Antibody variants against an LprI-like domain

The target is the lysozyme inhibitor LprI-like N-terminal domain-containing protein from Paracoccaceae: MTRPILSATLLCLWALPALSQTPDCANTMVQYELNICAEMDWQEADDDLNRAYKEVMAEMKAMDTNLPPELQGAEDALRSAQRAWIDYRDANCSTAGFQMRGGSAERLVVYGCLRQMTLERTEELRALVAF

Starting Fv, with heavy (HC) and light (LC) chains each numbered sequentially: VH: EVQLLESGGGVVQPGGSLRLSCAASGFTLSNHTMNWVRQAPGRGLEWVSAIRRRDGKTYYADSVKGRFTISRDNSKNTLYLQMNSLRAEDTAVYYCAKRSIQEIVSGITTVMDYWGQGTLVTVSS VL: DIVMTQSPLSLPVTPGEPASISCRSSQSLLNTMGQNRLDWYLQKPGQSPQLLIYLASNRASGVPDRFSGSGSGTDFTLKISRVEAEDVGVYYCMQAFVKPYTFGQGTRLEIK

This is the structural model for those sequences.
């Protein structure tokens, strides 16, 4: 901001950044906002996935520590599976988005697919260590 | 326009209870993940708890799990932290903080960009 | 929990000179979207923390361009190209990758 507004004491409260408008995701009917809300839902699912992955990876590393070197590989197997799953997720959800290809709702379909696959993967990972 | 105003801090004996409030204005509380972060005197920042936007899933640091409860009252646009079984190490300034959507070139992210002024909790015998 | 390690913990700087703060995480902060979930905060004396940098390298609104962030995975750096008196305070990195979120110990920047 190039114009002086107020004294330095008041600038602490006035130095807040310009707000990015957060949609009311419960009530919006605007496609642009629906797309943002769907992306937020996917990011929240991804956050939960990363937490589950961290927990399961710790168990895989512990398993390897308890194995002779020639039988180790749990950590590498999980890492490889997760990388392959990410590639599959992206391709699968790109395919799903073709239902709305070229339209403003294409992103909504893609984010919905990404979210659902991410929720399912989180359950799969947690099942690996439920025993 | 976004404002967060913590209250409810004070002096309490070990084993006691206290409820902190964070009154929000300028935004709808339930549309944003809300956090409590604390700072012991002369120490660094420690994340304490969060309540997720919309569905209200809650998360806690291990140091407070089972003793603290985060909640919100959407009709009052107010976030709460119920603190039970307080210990000396819980002595800190407690901040509430809001996560906001930030657009980026590749999509969106969220950032913890609005913080209250904090309320002091002192646990001493 | 992910451990965040900052260095240095104390950083005296002559005004006009550059400053650099390192932050290292105990594991990668890269999510499945390719975002490095590392944020930087400044807490000026007597104030609440304020966001400086998000996703390792993006300046928050109103933050001067003398502040820059870089790094990926586990190693991150905050740089101030020319320190000014108003930059005094404690700088924290925070991982926003998985809850519980965790902060570095803080780097106290002071004018010598």
């Amino acid at each position: 901001m190039t114009r002086p507004i107020l004294s330095a004491t008041l600038l602490c409260l006035w130095a807040l950044p310009a707000l990015s408008q957060t949609p009311d995701c419960a009530n919006t009917m605007v496609q642009y906002e629906l797309n943002i809300c769907a992306e937020m839902d996917w990011q929240e699912a991804d956050d939960d996935l990363n937490r589950a992955y961290k927990e399961v990876m710790a168990e895989m590393k512990a398993m390897d520590t308890n194995l002779p070197p020639e039988l180790q590989g749990a950590e590498d197997a999980l890492r490889s599976a997760q990388r392959a799953w990410i590639d599959y997720r992206d391709a699968n959800c790109s395919t799903a988005g073709f239902q709305m290809r070229g339209g403003s709702a294409e992103r909504l379909v893609v984010y919905g697919c990404l979210r659902q696959m991410t929720l399912e993967r989180t359950e799969e990972l947690r099942a690996l260590v439920a025993f | 326009e976004v404002q967060l105003l913590e209250s409810g801090g004070g002096v309490v004996q070990p084993g006691g209870s206290l409820r902190l409030s964070c009154a929000a204005s300028g935004f709808t509380l339930s549309n944003h993940t809300m956090n409590w972060v604390r700072q012991a005197p002369g120490r660094g920042l420690e994340w304490v708890s969060a309540i997720r936007r919309r569905d209200g899933k809650t998360y806690y640091a291990d140091s407070v799990k089972g003793r603290f409860t985060i909640s919100r009252d959407n009709s009052k646009n107010t976030l709460y932290l119920q603190m039970n079984s307080l210990r000396a190490e819980d002595t800190a300034v407690y901040y509430c903080a809001k996560r906001s959507i930030q657009e980026i070139v590749s999509g969106i992210t969220t950032v913890m960009d609005y913080w209250g002024q904090g309320t002091l909790v002192t646990v001493s015998s | 929990d992910i451990v965040m390690t900052q260095s240095p913990l104390s950083l005296p700087v002559t005004p006009g000179e550059p400053a650099s703060i390192s932050c290292r995480s105990s594991q990668s902060l890269l999510n499945t979207m390719g975002q490095n979930r590392l944020d930087w905060y400044l807490q000026k004396p007597g104030q609440s923390p304020q966001l400086l940098i998000y996703l390792a390298s993006n300046r928050a609104s109103g933050v001067p361009d003398r502040f820059s962030g870089s790094g990926s995975g586990t190693d991150f750096t905050l740089k101030i190209s020319r320190v000014e008196a108003e930059d005094v305070g404690v700088y924290y990195c925070m991982q926003a990758f998985v809850k519980p979120y965790t902060f570095g110990q803080g780097t106290r920047l002071e004018i010598k």

All structures and outcomes here were computed rather than measured.

The first variant was HC Ile101Val in CDR-H3, where isoleucine rested against the target's Thr22, Ile36 and Met40. Predicted binding was stronger, and this became the running best. Valine gave up Ile36 but touched Gln21, and its backbone hydrogen-bonded to the target's Ser20 and Thr22, while HC Asn31 bonded to the target's Pro23 backbone. A closer backbone fit probably explained the gain.

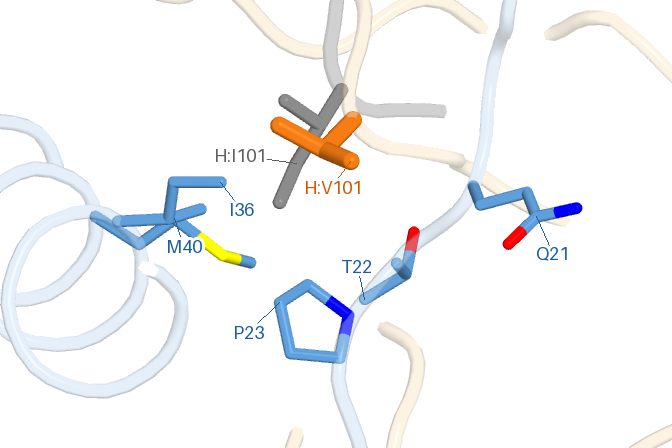
HC Ile101Val (old side chain gray, new orange) with target Gln21, Thr22, Pro23, Ile36 and Met40 (blue). Each close-up shows one of several predicted models, with close polar atoms joined by dashes; the text goes by what most predictions agree on, which may be fewer bonds.

HC Arg54Ile replaced a CDR-H2 arginine lying against the target's Cys25. The result was a large predicted loss. Isoleucine sat by the target's Asp41 instead, and HC Arg53 lost its packing against target Glu44. A nonpolar group likely made a poor neighbor for this acidic patch.

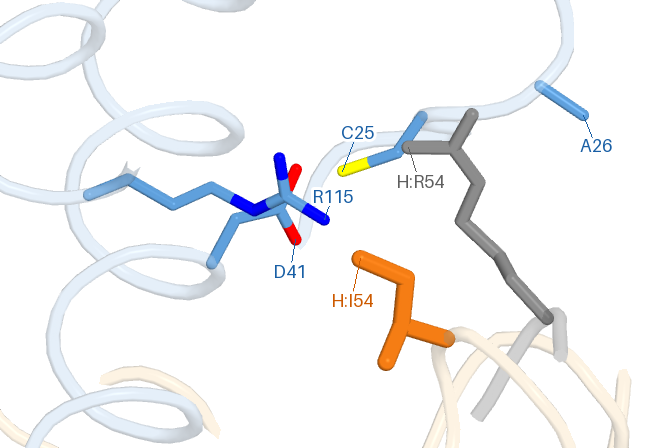
HC Arg54Ile with target Cys25, Ala26, Asp41 and Arg115.

In CDR-L3, LC Lys99Trp changed a residue that only grazed the target's Arg51. It was predicted to be harmless but no help, and was not kept. Tryptophan made equally little contact.

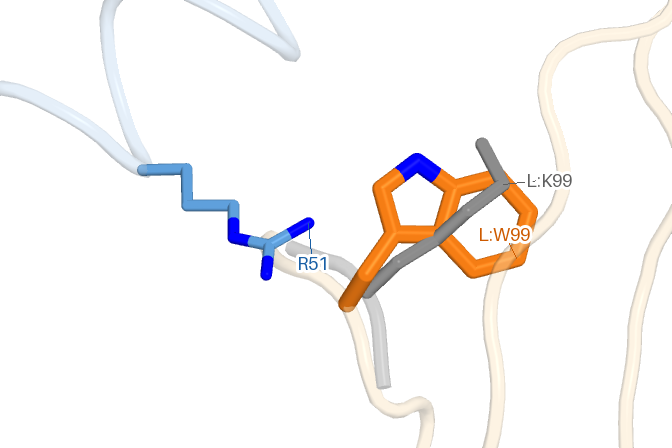
LC Lys99Trp with target Arg51.

LC Lys99Val put a small side chain at the same position. Predicted binding again held level, and lysine stayed. Valine and HC Tyr59 met the target's Arg51, and HC Thr110 hydrogen-bonded to target Gln43. However, HC Lys57 replaced HC Lys65 as a like charge near that arginine, so repulsion may have persisted.

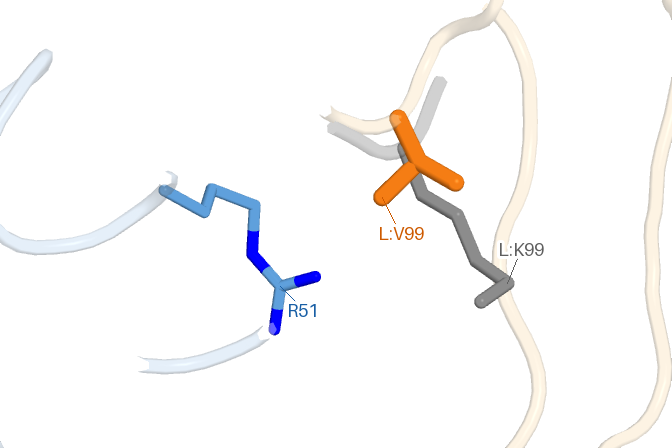
LC Lys99Val with target Arg51.

HC Arg52Lys + HC Arg54Tyr altered the arginine that touched target Glu44 and salt-bridged to Asp48, along with the one beside target Cys25. The modelled interaction got weaker. Tyrosine hydrogen-bonded to the target's Asp24 and Cys25 backbone, and lysine paired with Glu44, but HC positions 52, 57 and 59 all let go of target Asp48. That loss may have outweighed the new bonds, though neither change can be blamed alone.

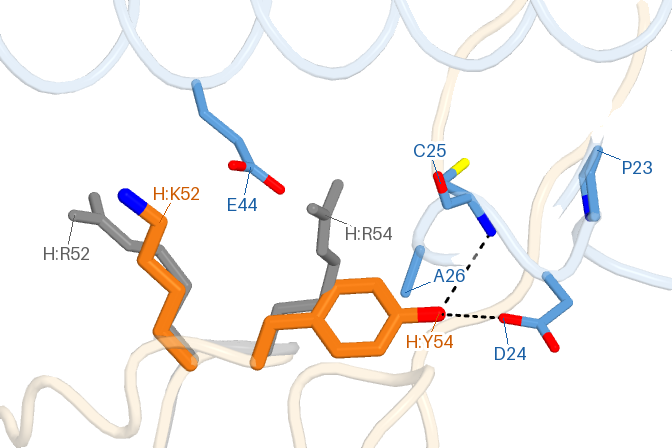
HC Arg52Lys + HC Arg54Tyr with target Pro23, Asp24, Cys25, Ala26 and Glu44, the old binder overlaid on the new pose.

Next came HC Arg53Leu + HC Glu103Asp. The arginine lay against target Met40 and salt-bridged to Asp41 and Glu44, while the CDR-H3 glutamate hydrogen-bonded to target Tyr32. This was a far poorer predicted binder. It could not be placed reliably on the target, so removal of the salt bridges was only a suspected cause.

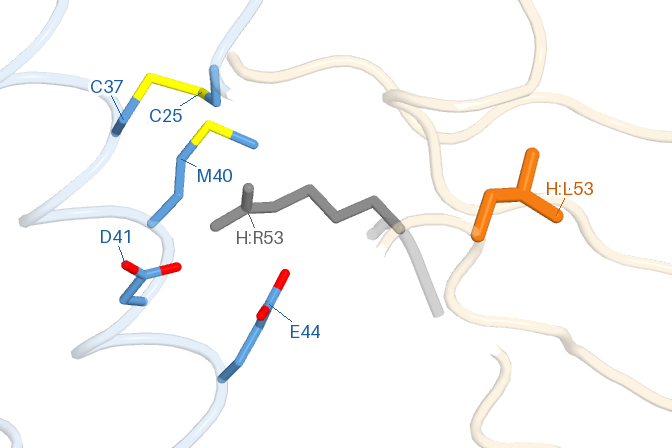
HC Arg53Leu with target Cys25, Cys37, Met40, Asp41 and Glu44, the variant overlaid on the earlier pose.

HC Arg53His changed that salt-bridging arginine alone. Predicted binding was much weaker. Histidine kept only the target's Met40, and HC Asn31 lost its bond to target Pro23. HC Arg52 and HC Arg54 took over the target's Glu44 and Asp41, but apparently could not replace a long, positive side chain at position 53.

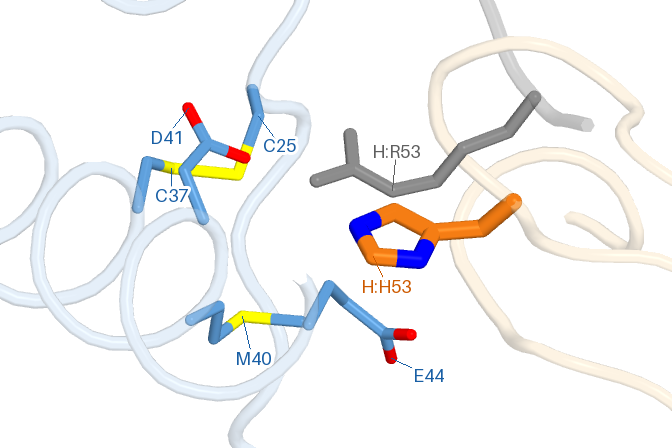
HC Arg53His with target Cys25, Cys37, Met40, Asp41 and Glu44.

In CDR-L1, LC Gln27Trp + LC Met33Ile replaced a glutamine touching target Lys54 and a methionine against target Trp42, Gln43 and Asp46. The pair gave a predicted gain and joined the running best. Tryptophan spread across the target's Tyr53, Lys54 and Met57, framework LC Ile2 also met Lys54, and LC Ile33 kept methionine's partners. The ring plausibly buried more nonpolar surface, but neither change was tested separately.

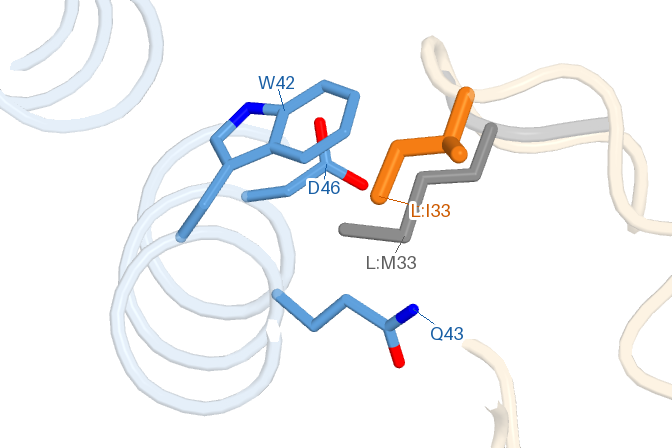
LC Met33Ile with target Trp42, Gln43 and Asp46.

LC Val98Tyr enlarged a CDR-L3 residue then touching the target's Asn50 and Arg51. The modelled interaction got stronger, and the change was carried forward. Tyrosine additionally reached target Asp47 and Lys54, LC Lys99 gained a salt bridge and backbone hydrogen bond to Asp47, and HC Arg53 bonded to the target's Cys37 backbone. A broad ring with a polar tip likely suited this charged helix face.

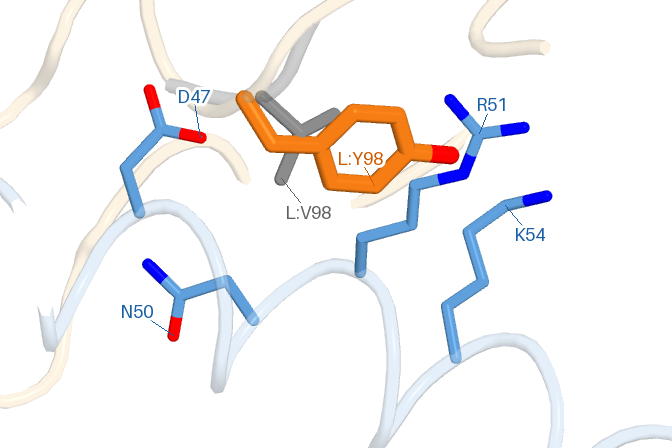
LC Val98Tyr with target Asp47, Asn50, Arg51 and Lys54.

HC Glu103Pro removed the side chain hydrogen-bonded to target Tyr32. Predicted binding hardly moved, and glutamate was retained. Proline found no lasting partner, suggesting that the bond contributed little.

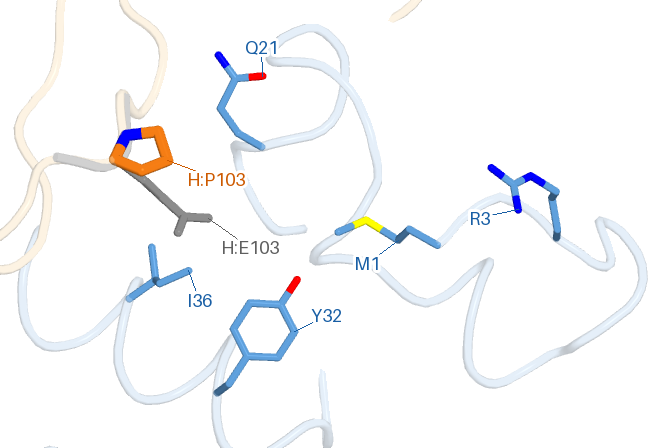
HC Glu103Pro with target Met1, Arg3, Gln21, Tyr32 and Ile36.

LC Ile33Pro changed the residue against target Trp42, Gln43 and Asp46. It was predicted to be harmless, without displacing the running best. Proline dropped Gln43, and HC Arg53 lost its bond to target Cys37. Covering the target's Trp42 and Asp46 seemed sufficient here.

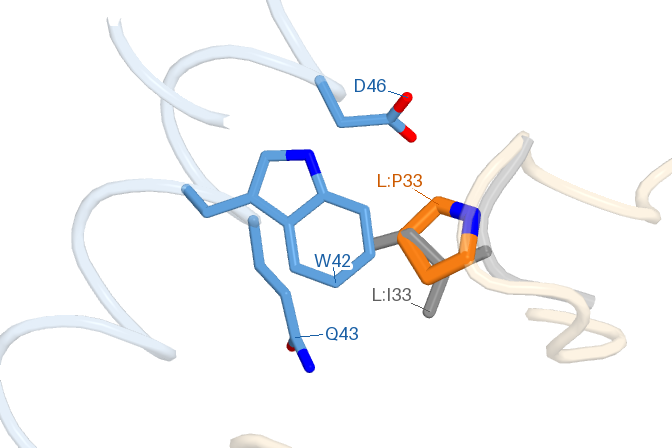
LC Ile33Pro with target Trp42, Gln43 and Asp46.

HC Val101Leu revisited the valine, by now touching target Thr22, Ile36 and Met40, with a backbone bond to Thr22. There was no clear predicted gain or loss, so valine stayed. Leucine preserved those contacts, although HC Ile108 left target Ile36 and HC Thr110 left target Met40. Since leucine is as large as the original isoleucine, backbone fit probably mattered more than size.

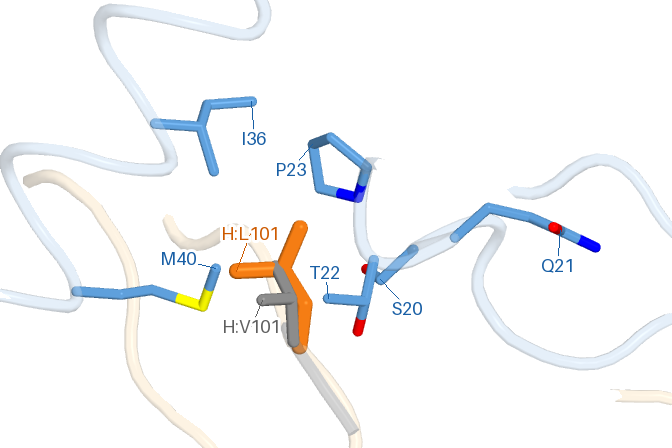
HC Val101Leu with target Ser20, Gln21, Thr22, Pro23, Ile36 and Met40.

HC Arg53Ile + LC Thr32Glu changed the arginine bridging target Asp41 and Glu44, plus a CDR-L1 threonine that hydrogen-bonded to target Asp46 and Arg89 and touched Ile86. The predicted loss was large. The binder shifted and isoleucine held no stable contact. Glutamate salt-bridged to the target's Arg89 but placed its negative charge beside Asp46. Both the missing arginine and this repulsion could have contributed.

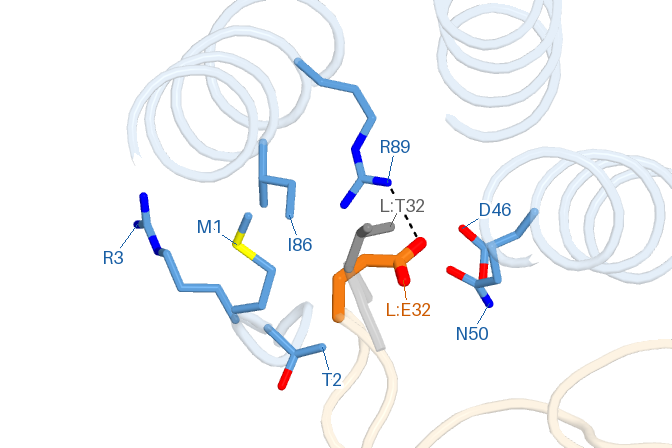
LC Thr32Glu with target Asp46, Asn50, Ile86, Arg89 and the N-terminal residues.

HC Ile104Thr + LC Tyr101Trp involved a CDR-H3 residue with no persistent contact and a CDR-L3 residue just brushing target Asp47. Together they were predicted to be harmful. Neither gained a partner, but the hydrogen bonds from HC Arg53 to target Cys37 and LC Thr32 to target Asp46 disappeared, and HC Lys57 approached the like-charged target Arg126. The effect was probably indirect.

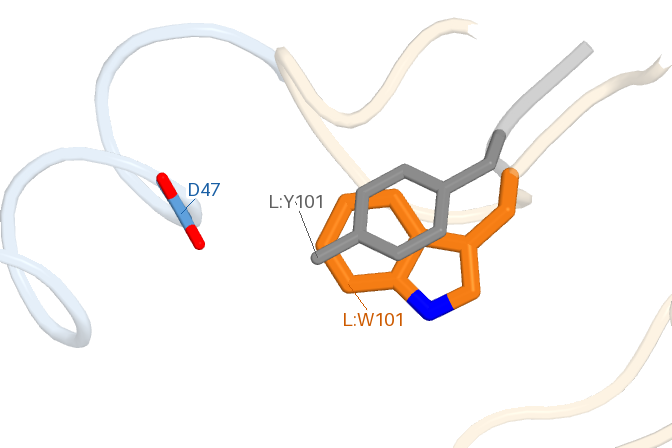
LC Tyr101Trp with target Asp47.

LC Pro100His replaced a CDR-L3 proline in marginal contact with target Arg51. Predicted binding became far weaker. The pose moved, and histidine made no consistent contact. Its contacts did not explain this, but proline may have held the loop in shape.

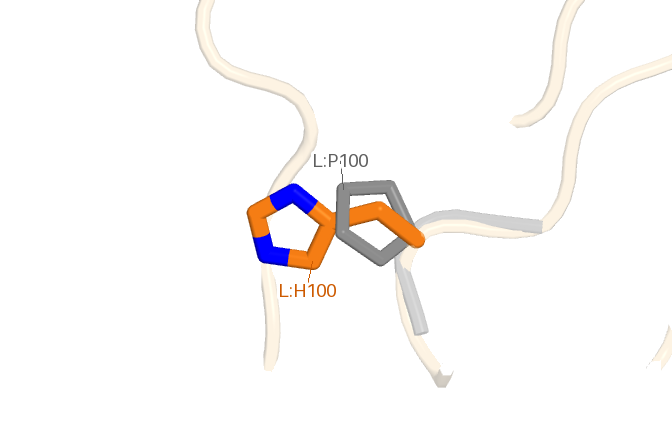
LC Pro100His, with the old binder overlaid on the new pose and no target residue close enough to draw.

HC Asn31Tyr + HC Gly107Val changed a CDR-H1 asparagine hydrogen-bonded to the target's Pro23 and Cys25 backbone, and a CDR-H3 glycine skimming target Glu39. The variant was a poorer predicted binder. Tyrosine contacted the target's Gln21, Thr22 and Asp24, while the new valine stayed peripheral. Asparagine's bonds were gone, and HC Val101 lost target Ile36 and its bond to Thr22. The new contacts seemingly failed to compensate, though the two changes were not separated.

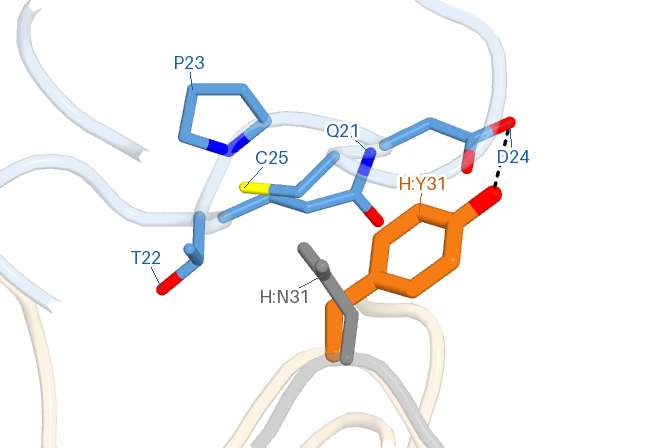
HC Asn31Tyr with target Gln21, Thr22, Pro23, Asp24 and Cys25.

The overall best carried HC Ile101Val + LC Gln27Trp + LC Met33Ile + LC Val98Tyr. It was a far better predicted binder than the start, with a confidently modelled interface: VH: EVQLLESGGGVVQPGGSLRLSCAASGFTLSNHTMNWVRQAPGRGLEWVSAIRRRDGKTYYADSVKGRFTISRDNSKNTLYLQMNSLRAEDTAVYYCAKRSVQEIVSGITTVMDYWGQGTLVTVSS VL: DIVMTQSPLSLPVTPGEPASISCRSSWSLLNTIGQNRLDWYLQKPGQSPQLLIYLASNRASGVPDRFSGSGSGTDFTLKISRVEAEDVGVYYCMQAFYKPYTFGQGTRLEIK

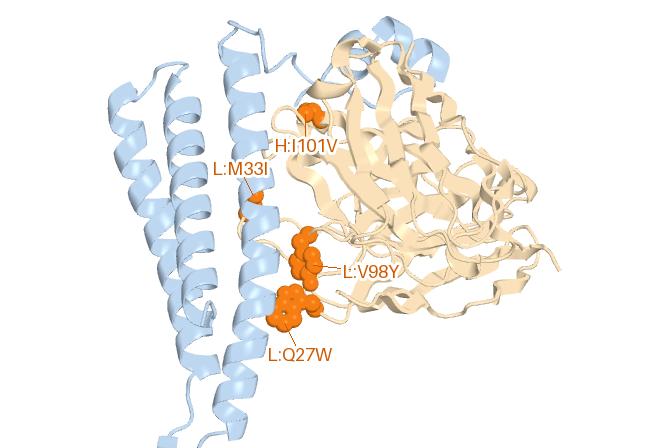
The final complex, target pale blue and binder pale orange, with changed side chains as orange spheres.

The predictions favored positive charge in CDR-H2 against the target's acidic helix: HC Arg53 for Asp41 and Glu44, HC Arg54 beside it, and HC Arg52, Lys57 and Tyr59 around Asp48. They favored valine or leucine at HC 101, against target Thr22, Ile36 and Met40, with HC Asn31 bonding to the nearby target backbone. Aromatic rings suited the region around target Lys54, with tyrosine at LC 98 and probably tryptophan at LC 27. Small, neutral LC Thr32 fitted between target Asp46 and Arg89, while LC 33, LC 99 and HC 103 tolerated the replacements tried.

The predictions argued against replacing HC Arg53 or LC Pro100, or putting isoleucine at HC 54. Less certainly, they disfavored a negative charge beside target Asp46 and giving up the bonds to target Asp48 for new contacts elsewhere.